# A nanobody against the molybdopterin synthase sulfur carrier subunit

Target, the molybdopterin synthase sulfur carrier subunit from Gammaproteobacteria: MTIKLCFFARFREKLAINEESYTLESTTCTVEQLLMQLAARGEVWSSLFDGSQNVLVAINQNMATLTSSVSDGDEVAFFPPVTGG

Starting nanobody, numbered sequentially along the chain: QVQLQESGGGLVAAGGSLRLSCAASGNTDGIQLMGWYRQAPGKERELVASILYDGSTNYADSVKGRFTISRDNAKNTVYLAMASLKPEDTAVYYCAAKYLTLREYLRGDYDGADYWGQGTQVTVSS

Predicted starting complex, target first:
Amino acid sequence: MTIKLCFFARFREKLAINEESYTLESTTCTVEQLLMQLAARGEVWSSLFDGSQNVLVAINQNMATLTSSVSDGDEVAFFPPVTGG
Amino acid sequence: QVQLQESGGGLVAAGGSLRLSCAASGNTDGIQLMGWYRQAPGKERELVASILYDGSTNYADSVKGRFTISRDNAKNTVYLAMASLKPEDTAVYYCAAKYLTLREYLRGDYDGADYWGQGTQVTVSS
Repeated sequence: MTIKLCFFARFREKLAINEESYTLESTTCTVEQLLMQLAARGEVWSSLFDGSQNVLVAINQNMATLTSSVSDGDEVAFFPPVTGG
Repeated sequence: QVQLQESGGGLVAAGGSLRLSCAASGNTDGIQLMGWYRQAPGKERELVASILYDGSTNYADSVKGRFTISRDNAKNTVYLAMASLKPEDTAVYYCAAKYLTLREYLRGDYDGADYWGQGTQVTVSS
């Protein structure tokens, strides 16, 4: 499957990219699995997505959870919590 | 479709405690907001407490310090621990669940619900 990754706020800044076309070999993928794959890239990706920081995810402009499924053609946005909690 | 099943209601003396549970089943992926509303006879349904998937909570002023909402995301279950119960807490308590768009999340205005439970009676005797 192919999806579009969109990075906002400190994710955009630290990665120095705002979007990426991402291809998966699997036909099924949860948000949690996607986060682990991004963290496995190492370097800044590991520090952002290895679970050490709060990451919020939206799929096609709808808030998602770790168990939400990602489908072919989805737009997946990554951002920090909006209010410092 | 999502089904919400409440449990834990009943009769309790004033000053007592109860713990409500609500289990969500069906296509539950992506449910962001879960919570409890209540409706006393002759009154409108009112928000009691809500909790986002990330653990952020909101309480009605009338229950702050007495009620605690919590959530087990792995079980798709929300709980309401009710302490120091008063006769005015007597109502039917409804579990509610809601998906949020990104825009709704950013605004912080989480009024309403996409799914409701059948309700569980809580009666607090004086």

All structures and binding effects described here were computed, and none was measured.

## CDR3 beside target Gln61 and Met63

Trial 1 changed binder leucine 100 to phenylalanine. Leu100 had formed a backbone-to-backbone hydrogen bond with target Met63. The variant scored far below the parent and could not be placed reliably on the target. A rigid ring may be hard to accommodate where the backbones meet.

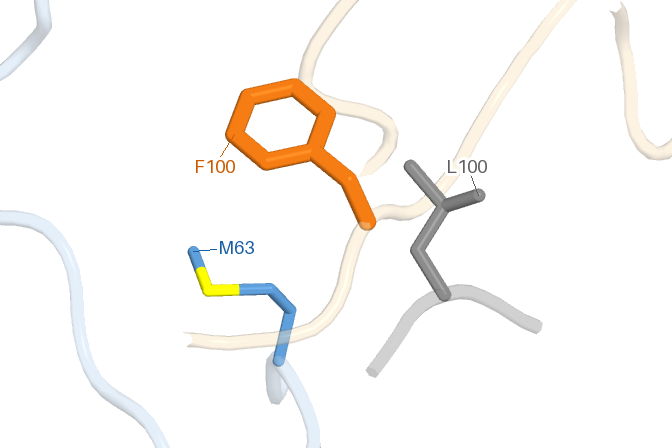
Leucine 100 to phenylalanine beside Met63, with the old side chain gray, the new one orange and target residues blue. These views use one predicted model apiece and draw its polar contacts as dashes; the text goes by what most predictions agree on, which may be fewer bonds.

Trial 2 took leucine 102 to valine. Leu102 had rested against target Gln61 and Phe79, its backbone hydrogen-bonded to that of Gln61. The mutation was predicted to stabilize the complex, and the variant became the parent. Val102 kept the same contacts; perhaps its shorter, beta-branched side chain suited the backbone pairing.

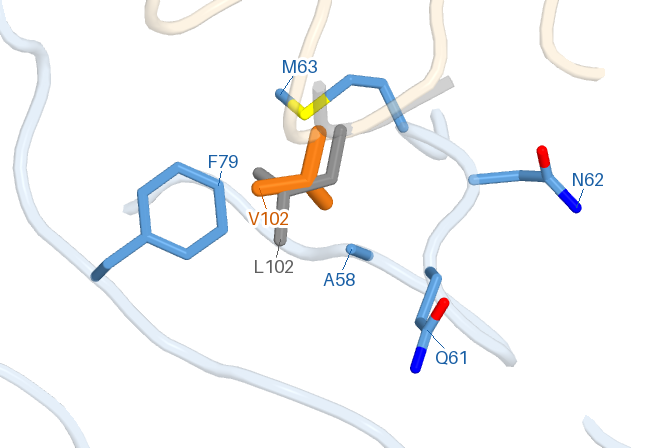
Leucine 102 to valine among target Ala58, Gln61, Asn62, Met63 and Phe79.

Trial 3 combined threonine 101 to isoleucine with tyrosine 105 to threonine. Thr101 had only grazed target residues 61 to 63, while Tyr105 lay against Leu56, Met63, Phe79 and Val82 and hydrogen-bonded to the Val82 backbone. The pair ranked far lower, with no dependable binding pose. Removing the ring probably left that hydrophobic patch uncovered, though either mutation could have been responsible.

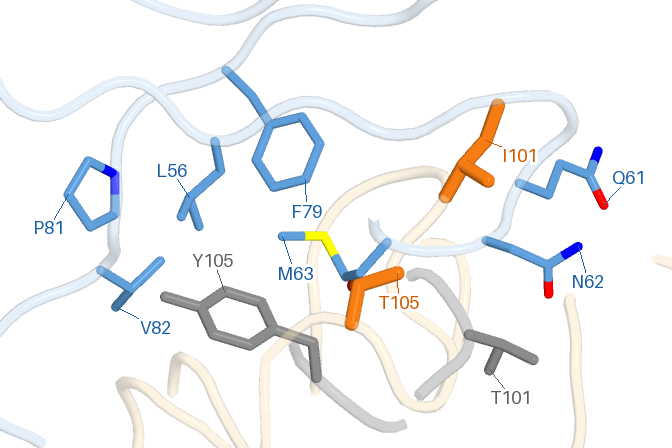
Threonine 101 to isoleucine and tyrosine 105 to threonine, near target Gln61, Met63, Phe79 and Val82.

## The CDRs along target residues 61 to 68

Trial 4 changed glutamine 32 to glutamate in CDR1 and tyrosine 53 to isoleucine in CDR2. Gln32 had contacted target Met63 and hydrogen-bonded to the Ala64 backbone; Tyr53 had leaned on Thr65 and bonded to the Leu66 backbone. Together they were computed to be highly unfavorable, and the pose became uncertain. Neither new side chain normally donates a hydrogen bond, which may have mattered at either site.

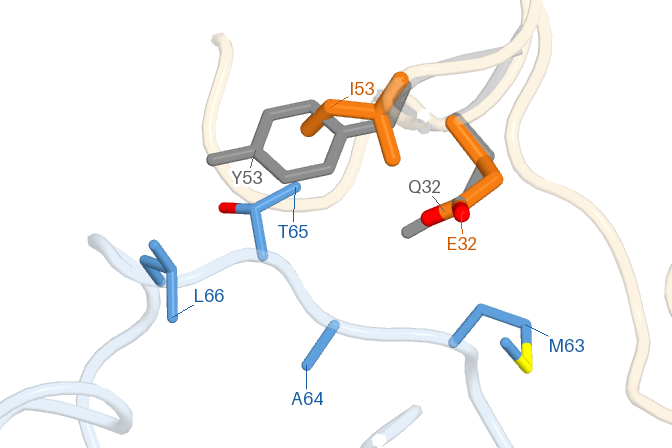
Glutamine 32 to glutamate and tyrosine 53 to isoleucine, overlaid on the parent's pose beside target residues 63 to 66.

Trial 5 mutated leucine 100, the backbone partner of target Met63, to glutamate. This was predicted to destabilize the complex severely, and no convincing pose emerged. A charge was probably costly beside the nonpolar methionine.

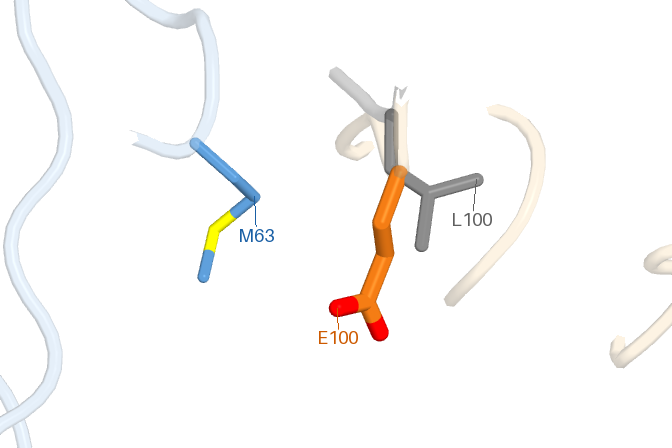
Leucine 100 to glutamate, overlaid on the parent's pose beside target Met63.

Trial 6 changed threonine 101 to valine. Thr101 had made only glancing contact with target Gln61, Asn62 and Met63. The variant scored far below the parent and lacked a reliable pose. The contacts did not explain this, but valine is essentially threonine with a methyl for its hydroxyl, so the hydroxyl may have supported the loop. The isoleucine in trial 3 also lacked it.

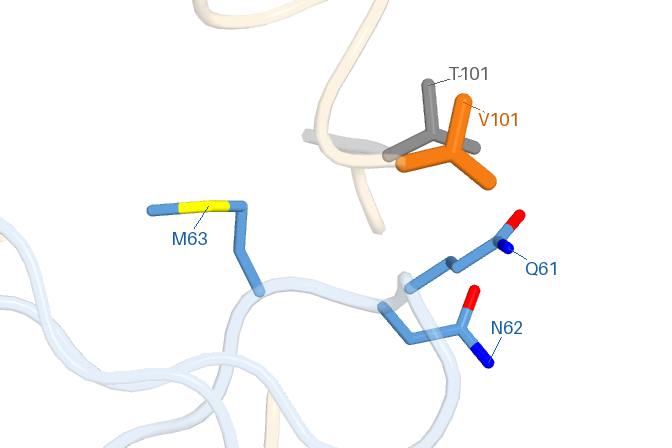
Threonine 101 to valine beside target Gln61, Asn62 and Met63.

Trial 7 paired tyrosine 53 to histidine with valine 102 to threonine. Tyr53 had engaged target Thr65 and Leu66, and Val102 had engaged Gln61 and Phe79. The combination ranked far lower, and its placement was doubtful. Histidine may have fallen short of Leu66, or threonine may have been too polar for Phe79.

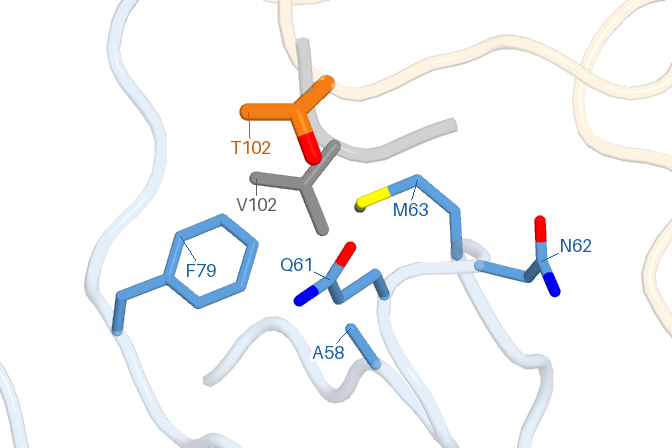
Valine 102 to threonine, overlaid on the parent's pose near target Gln61, Met63 and Phe79.

Trial 8 made the mutations glycine 30 to valine and tyrosine 53 to serine. Gly30 had brushed target Met63, Thr65 and Ser68, while Tyr53 sat against Thr65 and Leu66. The result was computed to be strongly unfavorable, without a trustworthy pose. Valine might have crowded or reshaped CDR1, but the missing tyrosine could have been enough.

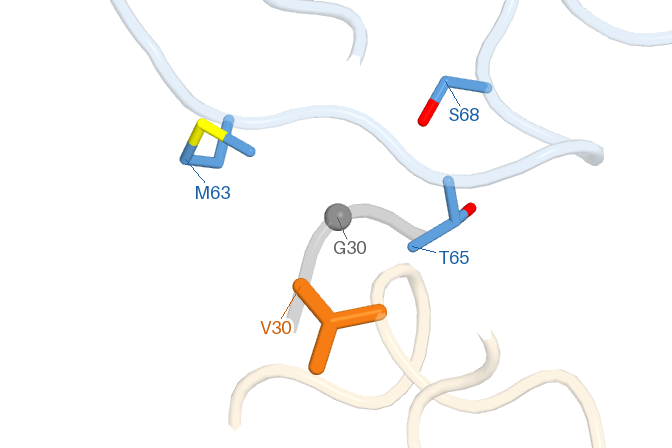
Glycine 30 to valine near target Met63, Thr65 and Ser68.

Trial 9 changed serine 56 to aspartate in CDR2 and leucine 100 to methionine. Ser56 had scarcely reached target Thr83, and Leu100 had paired with the Met63 backbone. The variant scored above the parent and replaced it, carrying both mutations forward. Met100 kept the backbone bond, Asp56 had no persistent target contact, and binder Gln32 lost its bond to Ala64. These contacts did not account for the gain, and neither mutation could be credited alone.

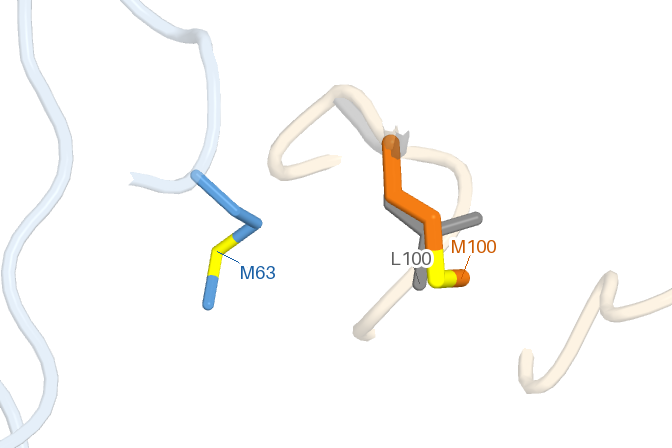
Leucine 100 to methionine beside target Met63.

## CDR1 and CDR2 around target Thr65 and Thr67

Trial 10 took aspartate 29 to glycine in CDR1. Asp29 had lain against target Thr67 and hydrogen-bonded to it. The mutation was predicted to destabilize the complex. Gly29 only skimmed Thr65, Thr67 and Ser68, so the likely cost was the lost polar contact, perhaps along with a looser loop.

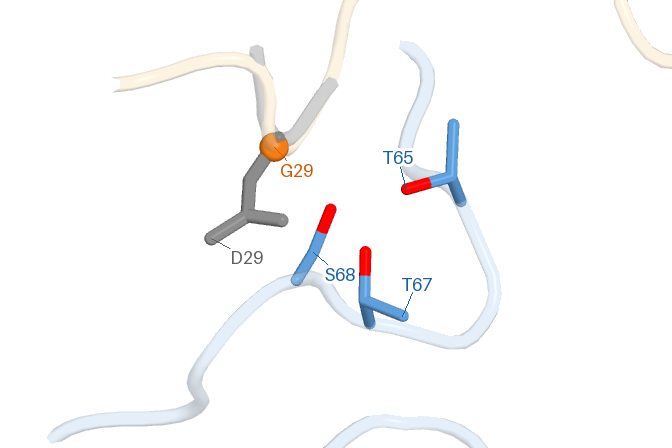
Aspartate 29 to glycine near target Thr65, Thr67 and Ser68.

Trial 11 changed tyrosine 53 to leucine, at the contact with target Thr65 and the Leu66 backbone. The variant ranked far lower and had no well-defined pose. This isolated position 53 and suggested that hydrophobic bulk could not replace a ring with a hydroxyl at its tip. Losing Tyr53 may therefore also have hurt trials 4, 7 and 8.

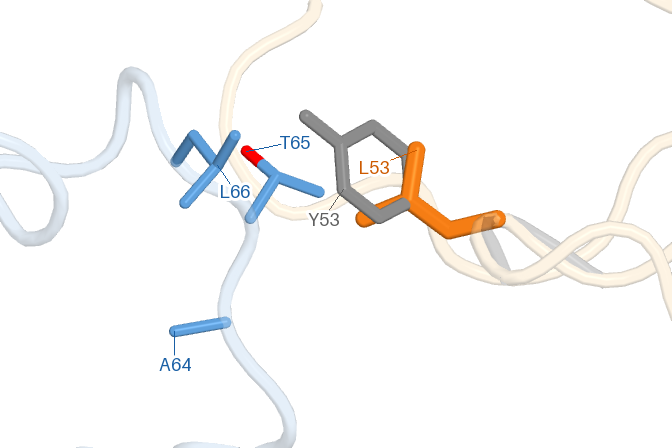
Tyrosine 53 to leucine, overlaid on the parent's pose beside target Ala64, Thr65 and Leu66.

## The surface around target Leu56, Met63 and Val82

Trial 12 mutated tyrosine 105 to tryptophan. Tyr105 had covered target Leu56, Met63, Phe79 and Val82 and bonded to the Val82 backbone. The larger ring was computed to be highly unfavorable, leaving the pose unresolved. Tryptophan, like threonine earlier, probably could not both fit the patch and supply that hydrogen bond.

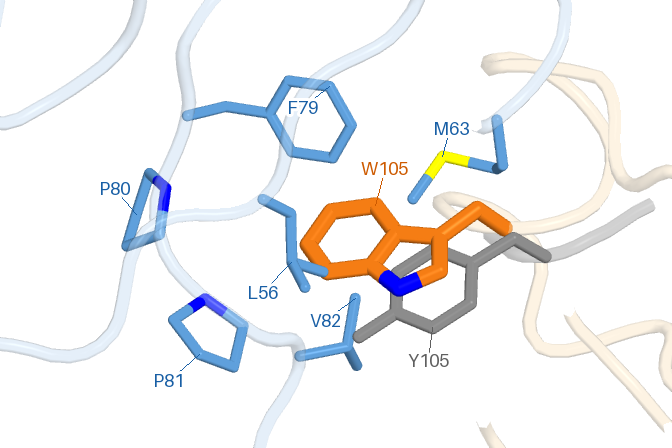
Tyrosine 105 to tryptophan among target Leu56, Met63 and residues 79 to 82.

Trial 13 joined tyrosine 53 to leucine with aspartate 54 to tyrosine. Tyr53 had contacted target Thr65 and Leu66, and Asp54 had lightly touched Leu56 and Pro81. The variant scored far below the parent, with no credible placement. A tyrosine next door did not rescue Leu53, and its own effect remained unknown.

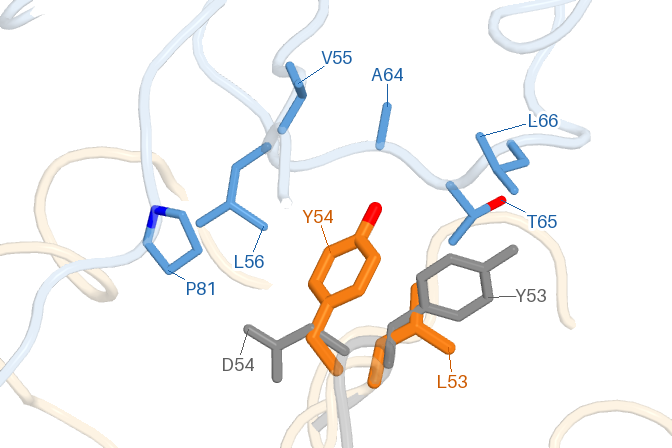
Tyrosine 53 to leucine and aspartate 54 to tyrosine, near target Leu56, Thr65, Leu66 and Pro81.

Trial 14 changed glutamine 32 to tryptophan. In the parent, Gln32 had simply rested on target Met63. The mutation was predicted to stabilize the complex greatly, and this variant became the parent. Trp32 spread across Leu56, Met63 and Ala64 and restored the hydrogen bond to the Ala64 backbone, while binder Met100 now pressed against Met63. The indole probably suited this site because it offers both a broad nonpolar face and an NH donor, which the earlier glutamate lacked.

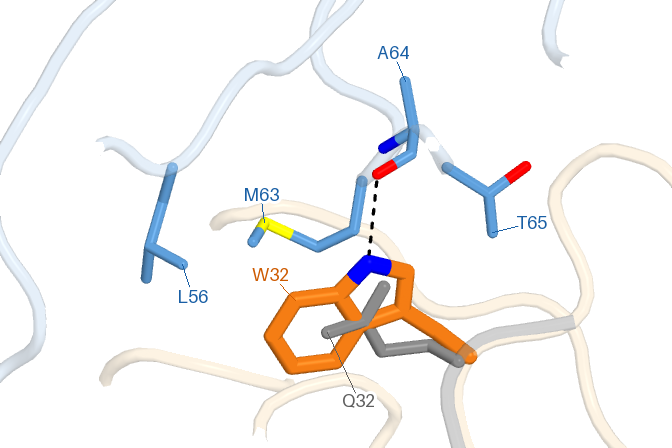
Glutamine 32 to tryptophan beside target Leu56, Met63, Ala64 and Thr65.

Trial 15 took leucine 106 to threonine in CDR3. Leu106 had made marginal contact with target Val82. The variant ranked about level with the parent and was not kept. Thr106 settled against Val82, but this apparently peripheral contact brought no clear benefit.

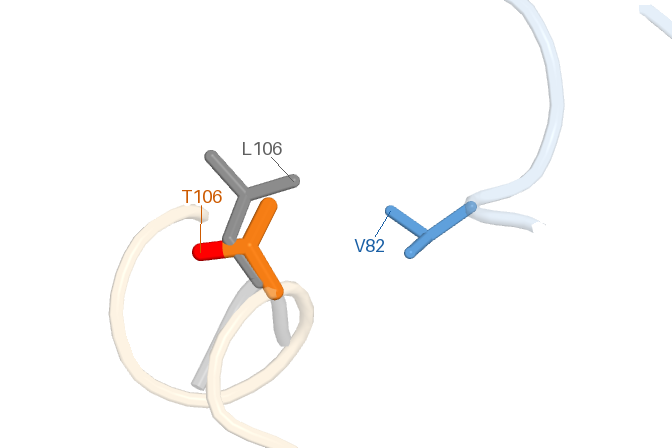
Leucine 106 to threonine beside target Val82.

Trial 16 repeated tyrosine 105 to tryptophan, now with Trp32 present. Tyr105 had retained its hydrophobic contacts and its bond to the target Val82 backbone. The variant scored far below the parent. Trp105 covered the same patch and reached Pro81, but lost the Val82 bond. Binder Trp32 also lost its bond to Ala64, and Met100 its packing against Met63, suggesting that the larger ring disturbed its neighbors.

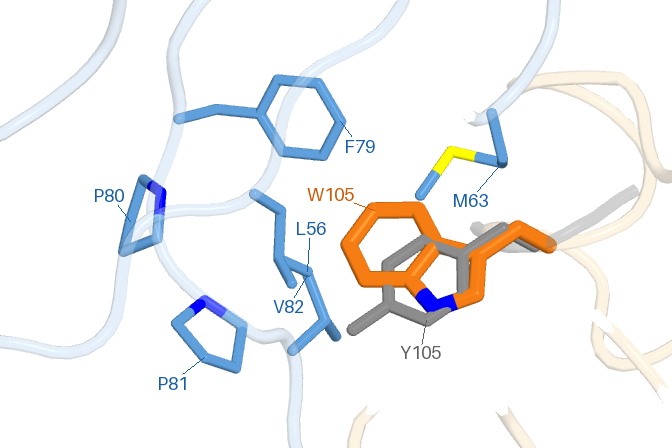
Tyrosine 105 to tryptophan in the Trp32 parent, among target Leu56, Met63 and residues 79 to 82.

## The interface as a whole

The best design came from trial 14 and carried Trp32, Asp56, Met100 and Val102. It ranked far higher than the starting nanobody, with a confidently predicted interface.

Its sequence: QVQLQESGGGLVAAGGSLRLSCAASGNTDGIWLMGWYRQAPGKERELVASILYDGDTNYADSVKGRFTISRDNAKNTVYLAMASLKPEDTAVYYCAAKYMTVREYLRGDYDGADYWGQGTQVTVSS

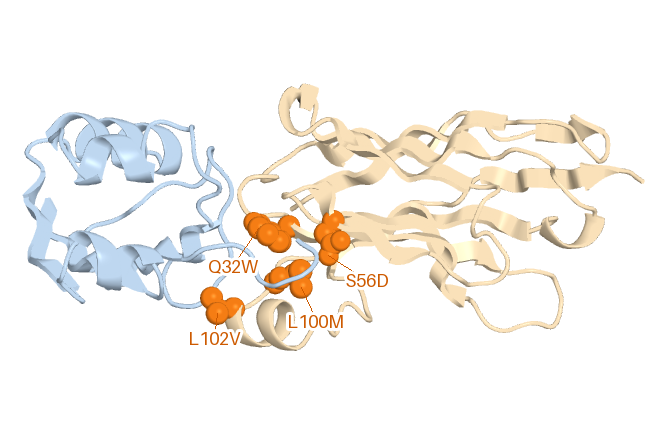
The final complex, with the target pale blue, the binder pale orange and side chains that differ from the start as orange spheres.

The predictions favored surrounding target Met63 and the adjoining Leu56, Phe79 and Val82 with nonpolar side chains while hydrogen-bonding to the target backbone. Binder Trp32 and Tyr105 did both jobs, bonding to Ala64 and Val82 respectively. CDR3 paired its backbone with Met63 and Gln61, preferring a flexible nonpolar residue such as methionine or leucine at 100 and a compact valine at 102, with threonine retained between them. Along target residues 65 to 68, the favored arrangement was Tyr53 reaching the Leu66 backbone, Asp29 bonding to Thr67, and the Gly30 backbone bonding to Thr65 and Ser68.

The predictions argued against a ring or negative charge at binder position 100, removing the hydroxyl at 101, stripping the side chain from 29, and replacing Tyr53 or Tyr105. Extra aromatic bulk was favored at position 32, where it came with a backbone hydrogen bond, and disfavored at 105, where it cost one.